Researcher: The surface to be covered is a mostly helical patch, with adjoining loops, on Drosophila melanogaster Integrator complex subunit 15 (IntS15).

The target sequence is: MSMSIDSNKLLLRKGDMKLDNYPTCAVEALTRLETLIASRNKQNMVMQIISEFIFLERTPKDGDVRKSQALPISQMNLFQEFQLIIALIEYFSRPGRDATRNAIFLSLFGSHLTPQRSKLLSRLISTAVSGSVAPLLSSAGTWMQQVGCKTPLSLEVAQNIVSDFISYSRKTPEQLKQLPMVGPHFAANFMVAVADLYLNEQRSPTLNPPPDALLDTITEWMMENPTLCQASQQPLVLPAGAIAMPFTTPLAGLLRWVVLAPLVSNRSAYSNLHLSLLRALQQLVSSGESTALPSQDLMQIVKSLQSYCARLAESKTDPQADAAYQKCMERFAQAVQIALSSNCITNQIQLLCLLESLPPHKLMKIVIEAHKK

The starting nanobody is: EVQLVESGGGLVQAGGSLRLFCAASGFTFSSYAMAWLRQAPGKRREWVALISSGGSTDYADSVKDRFTISRDNAKNTVSLQMNSLKPEDTAIYFCAKDYWGYFRSLDYWGQGTQVTVSS

Here is the predicted structure of the unmutated complex.
Amino acid sequence: MSMSIDSNKLLLRKGDMKLDNYPTCAVEALTRLETLIASRNKQNMVMQIISEFIFLERTPKDGDVRKSQALPISQMNLFQEFQLIIALIEYFSRPGRDATRNAIFLSLFGSHLTPQRSKLLSRLISTAVSGSVAPLLSSAGTWMQQVGCKTPLSLEVAQNIVSDFISYSRKTPEQLKQLPMVGPHFAANFMVAVADLYLNEQRSPTLNPPPDALLDTITEWMMENPTLCQASQQPLVLPAGAIAMPFTTPLAGLLRWVVLAPLVSNRSAYSNLHLSLLRALQQLVSSGESTALPSQDLMQIVKSLQSYCARLAESKTDPQADAAYQKCMERFAQAVQIALSSNCITNQIQLLCLLESLPPHKLMKIVIEAHKK
Amino acid sequence: EVQLVESGGGLVQAGGSLRLFCAASGFTFSSYAMAWLRQAPGKRREWVALISSGGSTDYADSVKDRFTISRDNAKNTVSLQMNSLKPEDTAIYFCAKDYWGYFRSLDYWGQGTQVTVSS
């Protein structure tokens, strides 16, 4: 490890790196980081190299002080941003040490990014999906699990994928359809994030359904890849001192879609997705790993149904006569019955008590009585 | 709607030259950066050359000093002068608008033009 000391020393010296040689200085910096990333006492140096030579940032000066935060200021022009994305695609496409690549990815794109870095991250990931760049998508999956799939940054990445491949695409791209095969860990974590964006009263007071093409794509993924939801729960090799985010799966969020969909949509794709989710719940016990359906997530579904029933009461409509409510409850009861039989729910006593607060439904009542003391 | 039409491709001997053209319509051409990309058989699409709205240029290392990108805002065209061609330059060449949108989407607006360099 001593054979590159003079090269490493030169990379650390500001005068020895030529910014007019972009992206060459960024590529050289990435190589240098491979030797530094394992050392805890070199984190300030790692951050300086990333900021100065990869993202071309400077420290705010007295004349620039408008914000109390000392956020770095990007000096990249549009060509340099384009060149950086190409260089990162090439770097992360190389075969080799997954742990080192993951550590570098997390150092570049941690949980607190400047607006410019977060924009570049979204562009990088969309480019990797477009190019079916499996090694980069593996690092992106690890990144999304580590920073958390429902954090604002992960939701922004998910929104950008929907925009790039569903909203603005002239046709449904094959690269998106093949994502579970190319990058299953990233595809599963993307499903956790995108499930949170739609049919979710915590995100919008109206229950906004997913775009039709997105729903169709997710439904096909689930039908064709029965173990895909398990791919979101991967062991991580973390940097020293890092704390892993709790494992999660897309099951709870997608269940919310299929249970609440009758309130806003008649699309038959929700029936196919519901069947795929019931099958996935039945298979989950065999995995033996983490709990797939936290009761907290299921209680969000109950709260949405309570809100809908409150609106029915205002219009003097009996929930037992409301076809949409009855279909929501049928789907919910089927999933809860299987999840309880498969032991996939945390805090199930709390959930059962909350389910009793909803207007009666025949199947749900049977399920509750079968599992109460 | 945005339309980009590439032309000028063909068969050329190694060491020869070729000039590609891209005719653009459906947007305010002078306000956007433009790029040339290429895709060889069995390989990923790669960037070749970039030109900003203000005329600043940049090139992939593999074509630097051999290729020259230019634009004519009056005619809404982008050109790529390719000199000292090598067999490795054989590819379908594509014109691209707004290269940030290009990175976020696989959709190219043009059909491409074939360049074949024989040894």

Modeller: Numbering runs sequentially along each chain, rather than by an antibody scheme. Every structure and outcome here is computed, and none comes from an assay.

Researcher: What does W100M, in the binder's CDR3, do to binding?

Modeller: Nothing notable; predicted binding stays equally poor. Neither tryptophan nor the slimmer methionine gives a reliable placement on the target, so the start remains the running best.

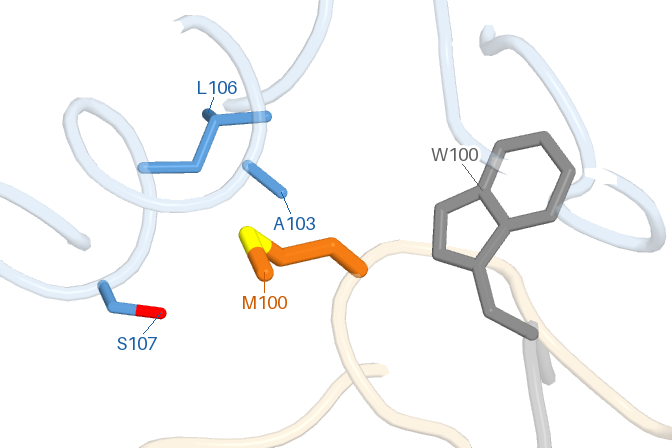
W100M near target A103, L106 and S107, with the old binder overlaid on the new pose, the old side chain gray, the new orange and target residues blue. Throughout, dashed lines are the polar contacts of just the one model drawn; the discussion ignores those that don't recur across predictions.

Researcher: Would D58Y/W100M/S105K tighten or loosen the grip?

Modeller: Neither, the predictions suggest. Adding an aromatic ring in CDR2 and a positive charge in CDR3 to that methionine leaves the pose uncertain, and nothing is kept.

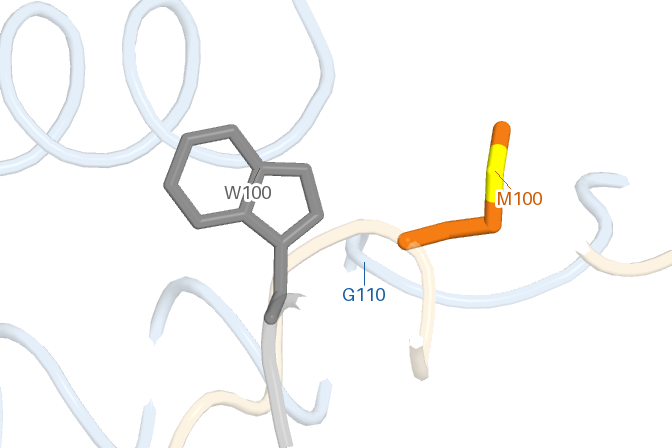
W100M near target G110, with the old binder overlaid on the new pose.

Researcher: Does W100A give better affinity than the running best has?

Modeller: No, predicted affinity is just as poor. Trimming the side chain to a methyl group still yields no trustworthy contacts, so the start stays.

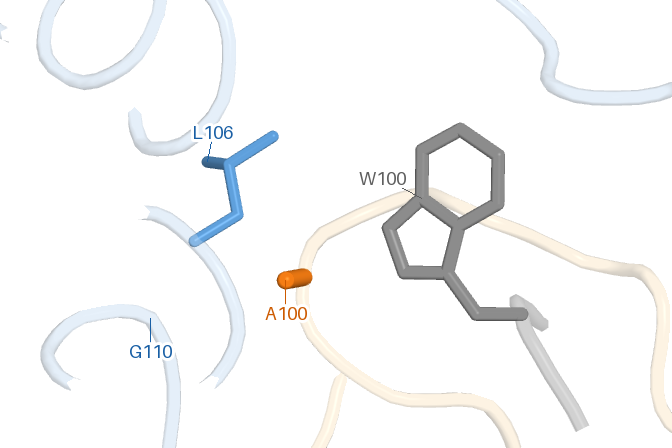
W100A near target L106 and G110, with the old binder overlaid on the new pose.

Researcher: Say we engineer S53E/D58Y into CDR2. Gain, loss, or no real change?

Modeller: A large predicted gain, making this the running best. The binder now has a credible pose, with its Y58 against target N77, L78 and F79, a largely hydrophobic spot that plausibly suits a ring better than a carboxylate. Binder E53 makes no lasting contact. Still, D58Y brings no rescue alongside W100M/S105K, so the credit belongs to the pair.

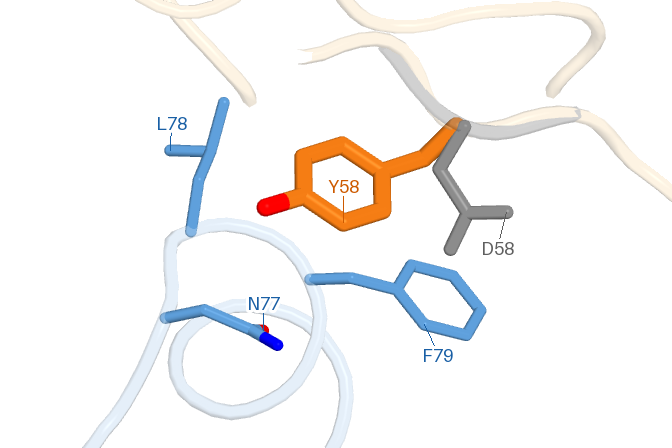
D58Y with target N77, L78 and F79, the old binder overlaid on the new pose.

Researcher: What does D98W/Y102L/F103S, in CDR3, do to binding?

Modeller: It greatly weakens predicted binding and is dropped. In the running best, binder D98 grazes target L78 and R123, and binder Y102 rests on target F82. Binder F103 nestles among target F82, I85, I86 and T127, its backbone hydrogen-bonding to S130. The mutant has no dependable pose. Stripping two rings from a hydrophobic patch may be responsible, though the bulky W98 could contribute.

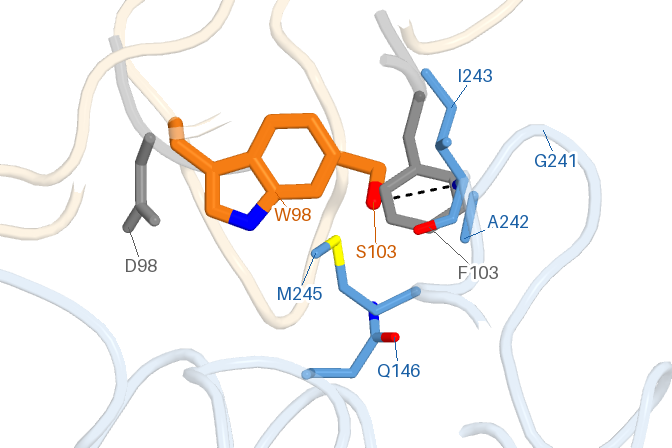
F103S and D98W with target Q146, G241, A242, I243 and M245, the old binder overlaid on the new pose.

Researcher: Would K97V/W100Q/F103Y/S105H, also in CDR3, tighten or loosen the grip?

Modeller: Loosen it sharply, as modelled, so the running best stands. Beforehand, binder K97 brushes target Y168, binder W100 lies across target R123, S126, D164 and F165, and the backbone of binder S105 hydrogen-bonds to target S130. Afterwards the placement is unreliable. A hydroxyl may fit badly in F103's greasy surroundings, but this step cannot separate the four mutations.

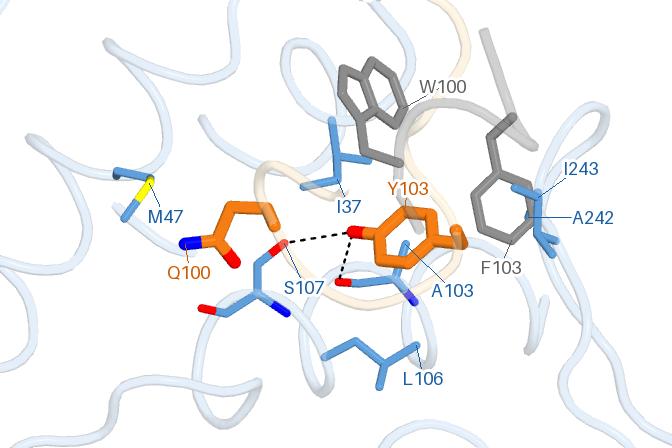
F103Y and W100Q with target I37, M47, A103, L106, S107, A242 and I243, the old binder overlaid on the new pose.

Researcher: Does S31D/W100M/G101D/S105A give better affinity than the running best?

Modeller: Yes, better predicted affinity, and all four carry forward. Binder M100 keeps only target R123 of the tryptophan's partners, and binder A105 trades the S130 bond for a glancing contact with target Q175. Binder positions 31, in CDR1, and 101 have no steady contact before or after.

Elsewhere, binder Y99 gains a hydrogen bond to target R123, while binder Y58, F103 and Y108 lose their links to target L78, S130 and F165 respectively. The new bond may help, but the contacts do not fully explain the gain.

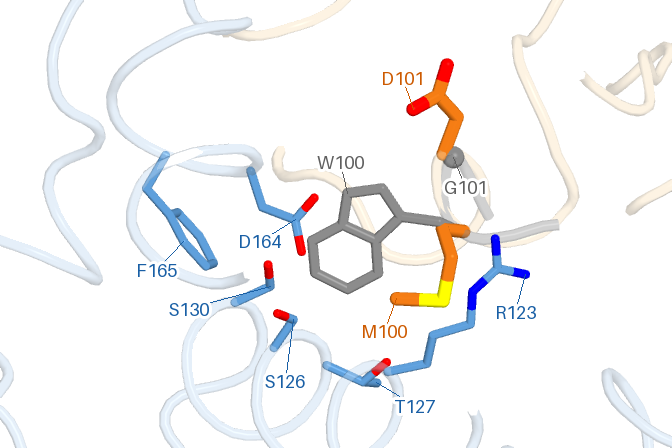
W100M and G101D with target R123, S126, T127, S130, D164 and F165.

Researcher: Say we engineer in S56Y/Y99F/Y108S. Gain, loss, or no real change?

Modeller: A large predicted loss, so none is kept. In the running best, binder Y99 sits against target L78, E81, F82 and R123, hydrogen-bonding to E81 and R123. The backbone of binder Y108 bonds to target R170, while S56 in CDR2 has no stable partner. The mutant cannot be placed with confidence. Losing Y99's hydroxyl is a plausible cause, though the other mutations may share the blame.

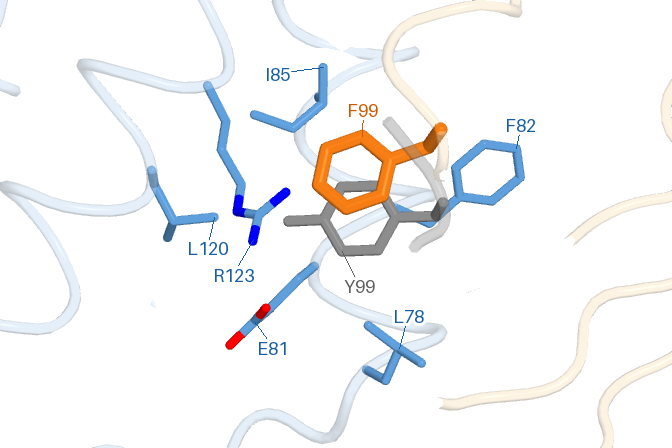
Y99F with target L78, E81, F82, I85, L120 and R123.

Researcher: What does Y32N/S56Y/D61K do to binding?

Modeller: It slightly strengthens predicted binding and becomes the running best. These positions, in CDR1, CDR2 and the framework, have no persistent target contact in either form. Binder D101 gains a hydrogen bond to target Y168, so the benefit may be indirect. S56Y also now looks a less likely culprit for the previous step.

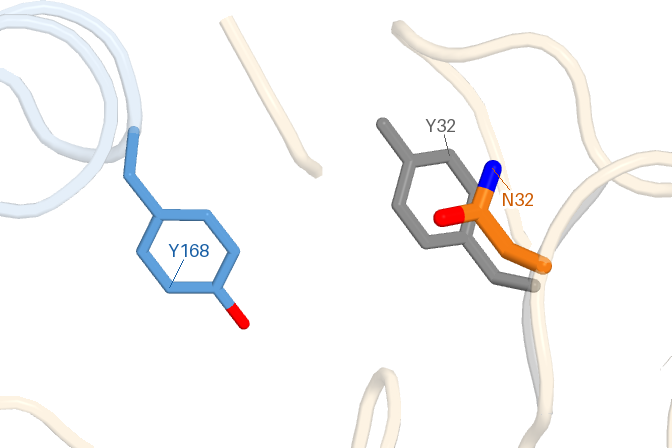
Y32N with target Y168.

Researcher: Would A105W tighten or loosen the grip?

Modeller: Likely neither; predicted binding is about the same, and alanine stays. Where alanine only skims target Q175, tryptophan covers S130, F165, P173 and Q175. Binder R104 gains a hydrogen bond to target S126 and packing against D164, and binder D107 forms a salt bridge with target K171. However, R104's bond to the D164 backbone goes, as do the contacts of binder D101 with target Y168 and binder E1 with target R170. The changes may cancel out.

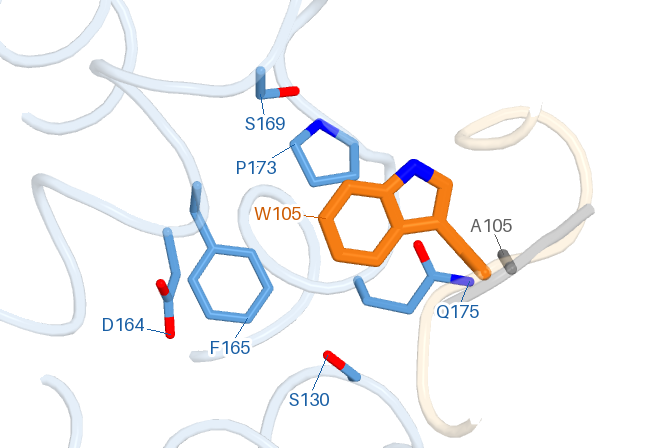
A105W with target S130, D164, F165, S169, P173 and Q175.

Researcher: Does S52D, in CDR2, give better affinity than the running best?

Modeller: No, about equal predicted affinity, so serine stays. Aspartate presses against target L78, which serine only grazes, but a carboxylate probably has little to gain from a leucine.

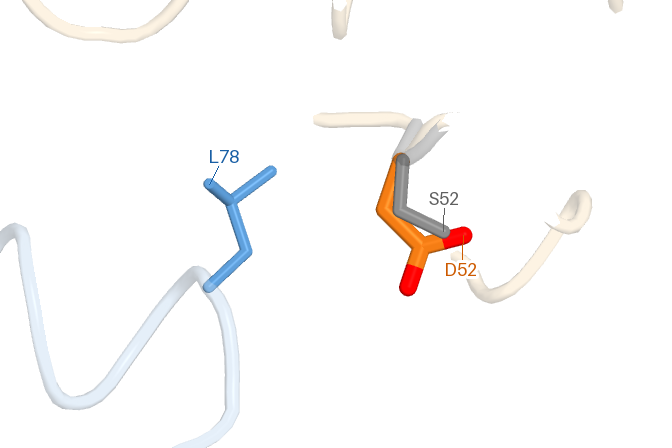
S52D with target L78.

Researcher: Say we engineer in Y56H. Gain, loss, or no real change?

Modeller: A slight predicted gain, which carries forward. Neither tyrosine nor the smaller, more polar histidine consistently reaches the target from this CDR2 position, so the contacts offer no explanation.

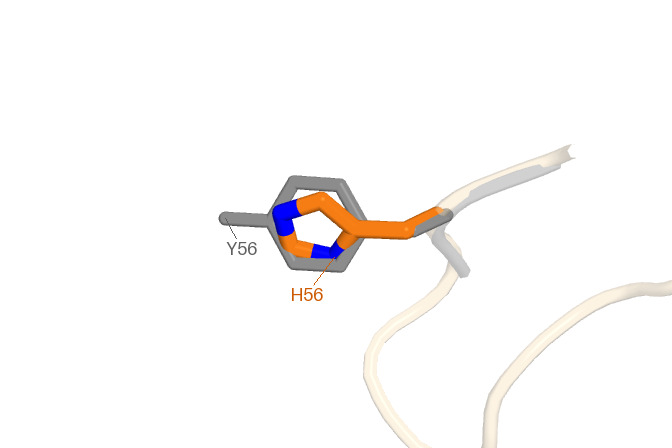
Y56H, with no target residue close enough to be drawn.

Researcher: What does M100D do to binding?

Modeller: It greatly weakens predicted binding and is rejected. Methionine leans on target R123, whereas aspartate leaves the whole pose in doubt. Pairing an acid with that arginine might look attractive, but the designs that dock convincingly carry tryptophan or methionine here. The site probably prefers nonpolar bulk to a short, charged group that is costly to strip of water.

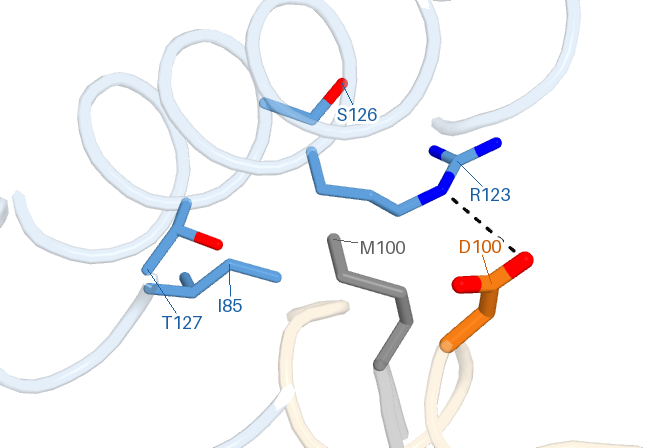
M100D with target I85, R123, S126 and T127.

Researcher: Would R104V, in CDR3, tighten or loosen the grip?

Modeller: Loosen it greatly, by prediction, so arginine stays. It forms a salt bridge with target D164, hydrogen-bonds to that residue's backbone and lies against Y168. Valine, short and uncharged, meets target S126 and F165 instead. Binder F103 regains its backbone bond to target S130, but binder E1 loses its packing and salt bridge with target R170, and binder V2 its packing with target Y168. The arginine seems to anchor this side of the interface.

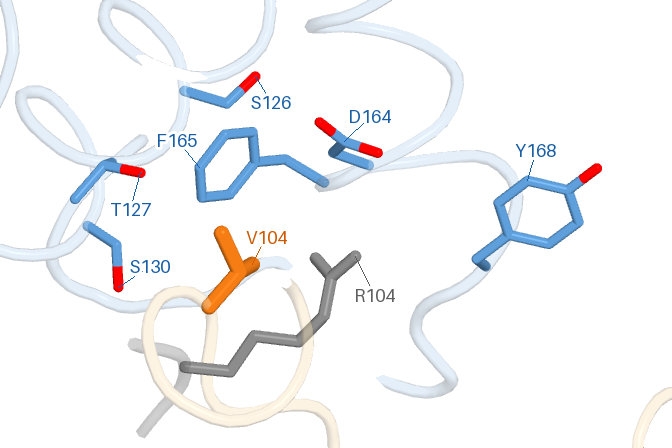
R104V with target S126, T127, S130, D164, F165 and Y168.

Researcher: Does D31S/A105K give better affinity than the running best?

Modeller: No, predicted affinity is about equal, and neither is kept. Binder position 31 still has no regular partner. Lysine at 105 makes fuller contact with target Q175 than alanine does, apparently to little effect.

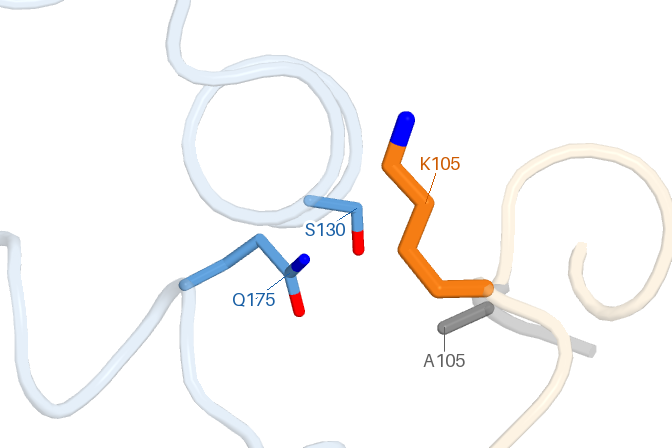
A105K with target S130 and Q175.

Researcher: Which design comes out best overall?

Modeller: The one carrying S31D/Y32N/S53E/S56H/D58Y/D61K/W100M/G101D/S105A. It is predicted to bind far better than the start, with a confidently modelled interface.

Its sequence is: EVQLVESGGGLVQAGGSLRLFCAASGFTFSDNAMAWLRQAPGKRREWVALISEGGHTYYAKSVKDRFTISRDNAKNTVSLQMNSLKPEDTAIYFCAKDYMDYFRALDYWGQGTQVTVSS

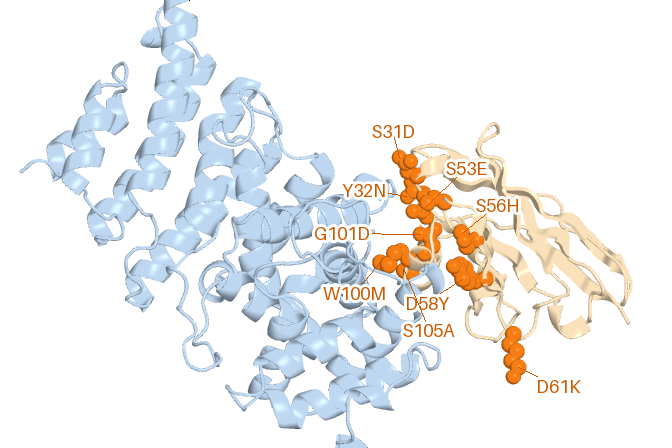
The whole final complex, with the target pale blue, the binder pale orange and side chains that differ from the start as orange spheres.

Researcher: What does this target want from a binder?

Modeller: The predictions favor aromatic and hydrophobic cover for target L78, F79, F82, I85 and I86, supplied by binder W47, L50, Y58, Y99, Y102 and F103. Tyrosine seems especially suited to position 99, where it also hydrogen-bonds to target E81 and R123.

Single mutations give the clearest guidance: keep a sizeable nonpolar side chain such as methionine at binder 100, and arginine at 104 facing target D164. Around these, binder D98, E1 and D107 form salt bridges with target R123, R170 and K171 respectively, while binder V2, D101 and Y108 engage target Y168.

The predictions disfavor aspartate at binder 100, valine at 104 and, less certainly because those mutations come in groups, changes to Y99, Y102 or F103. Extra contact at binder 52 or 105 brings no clear predicted benefit.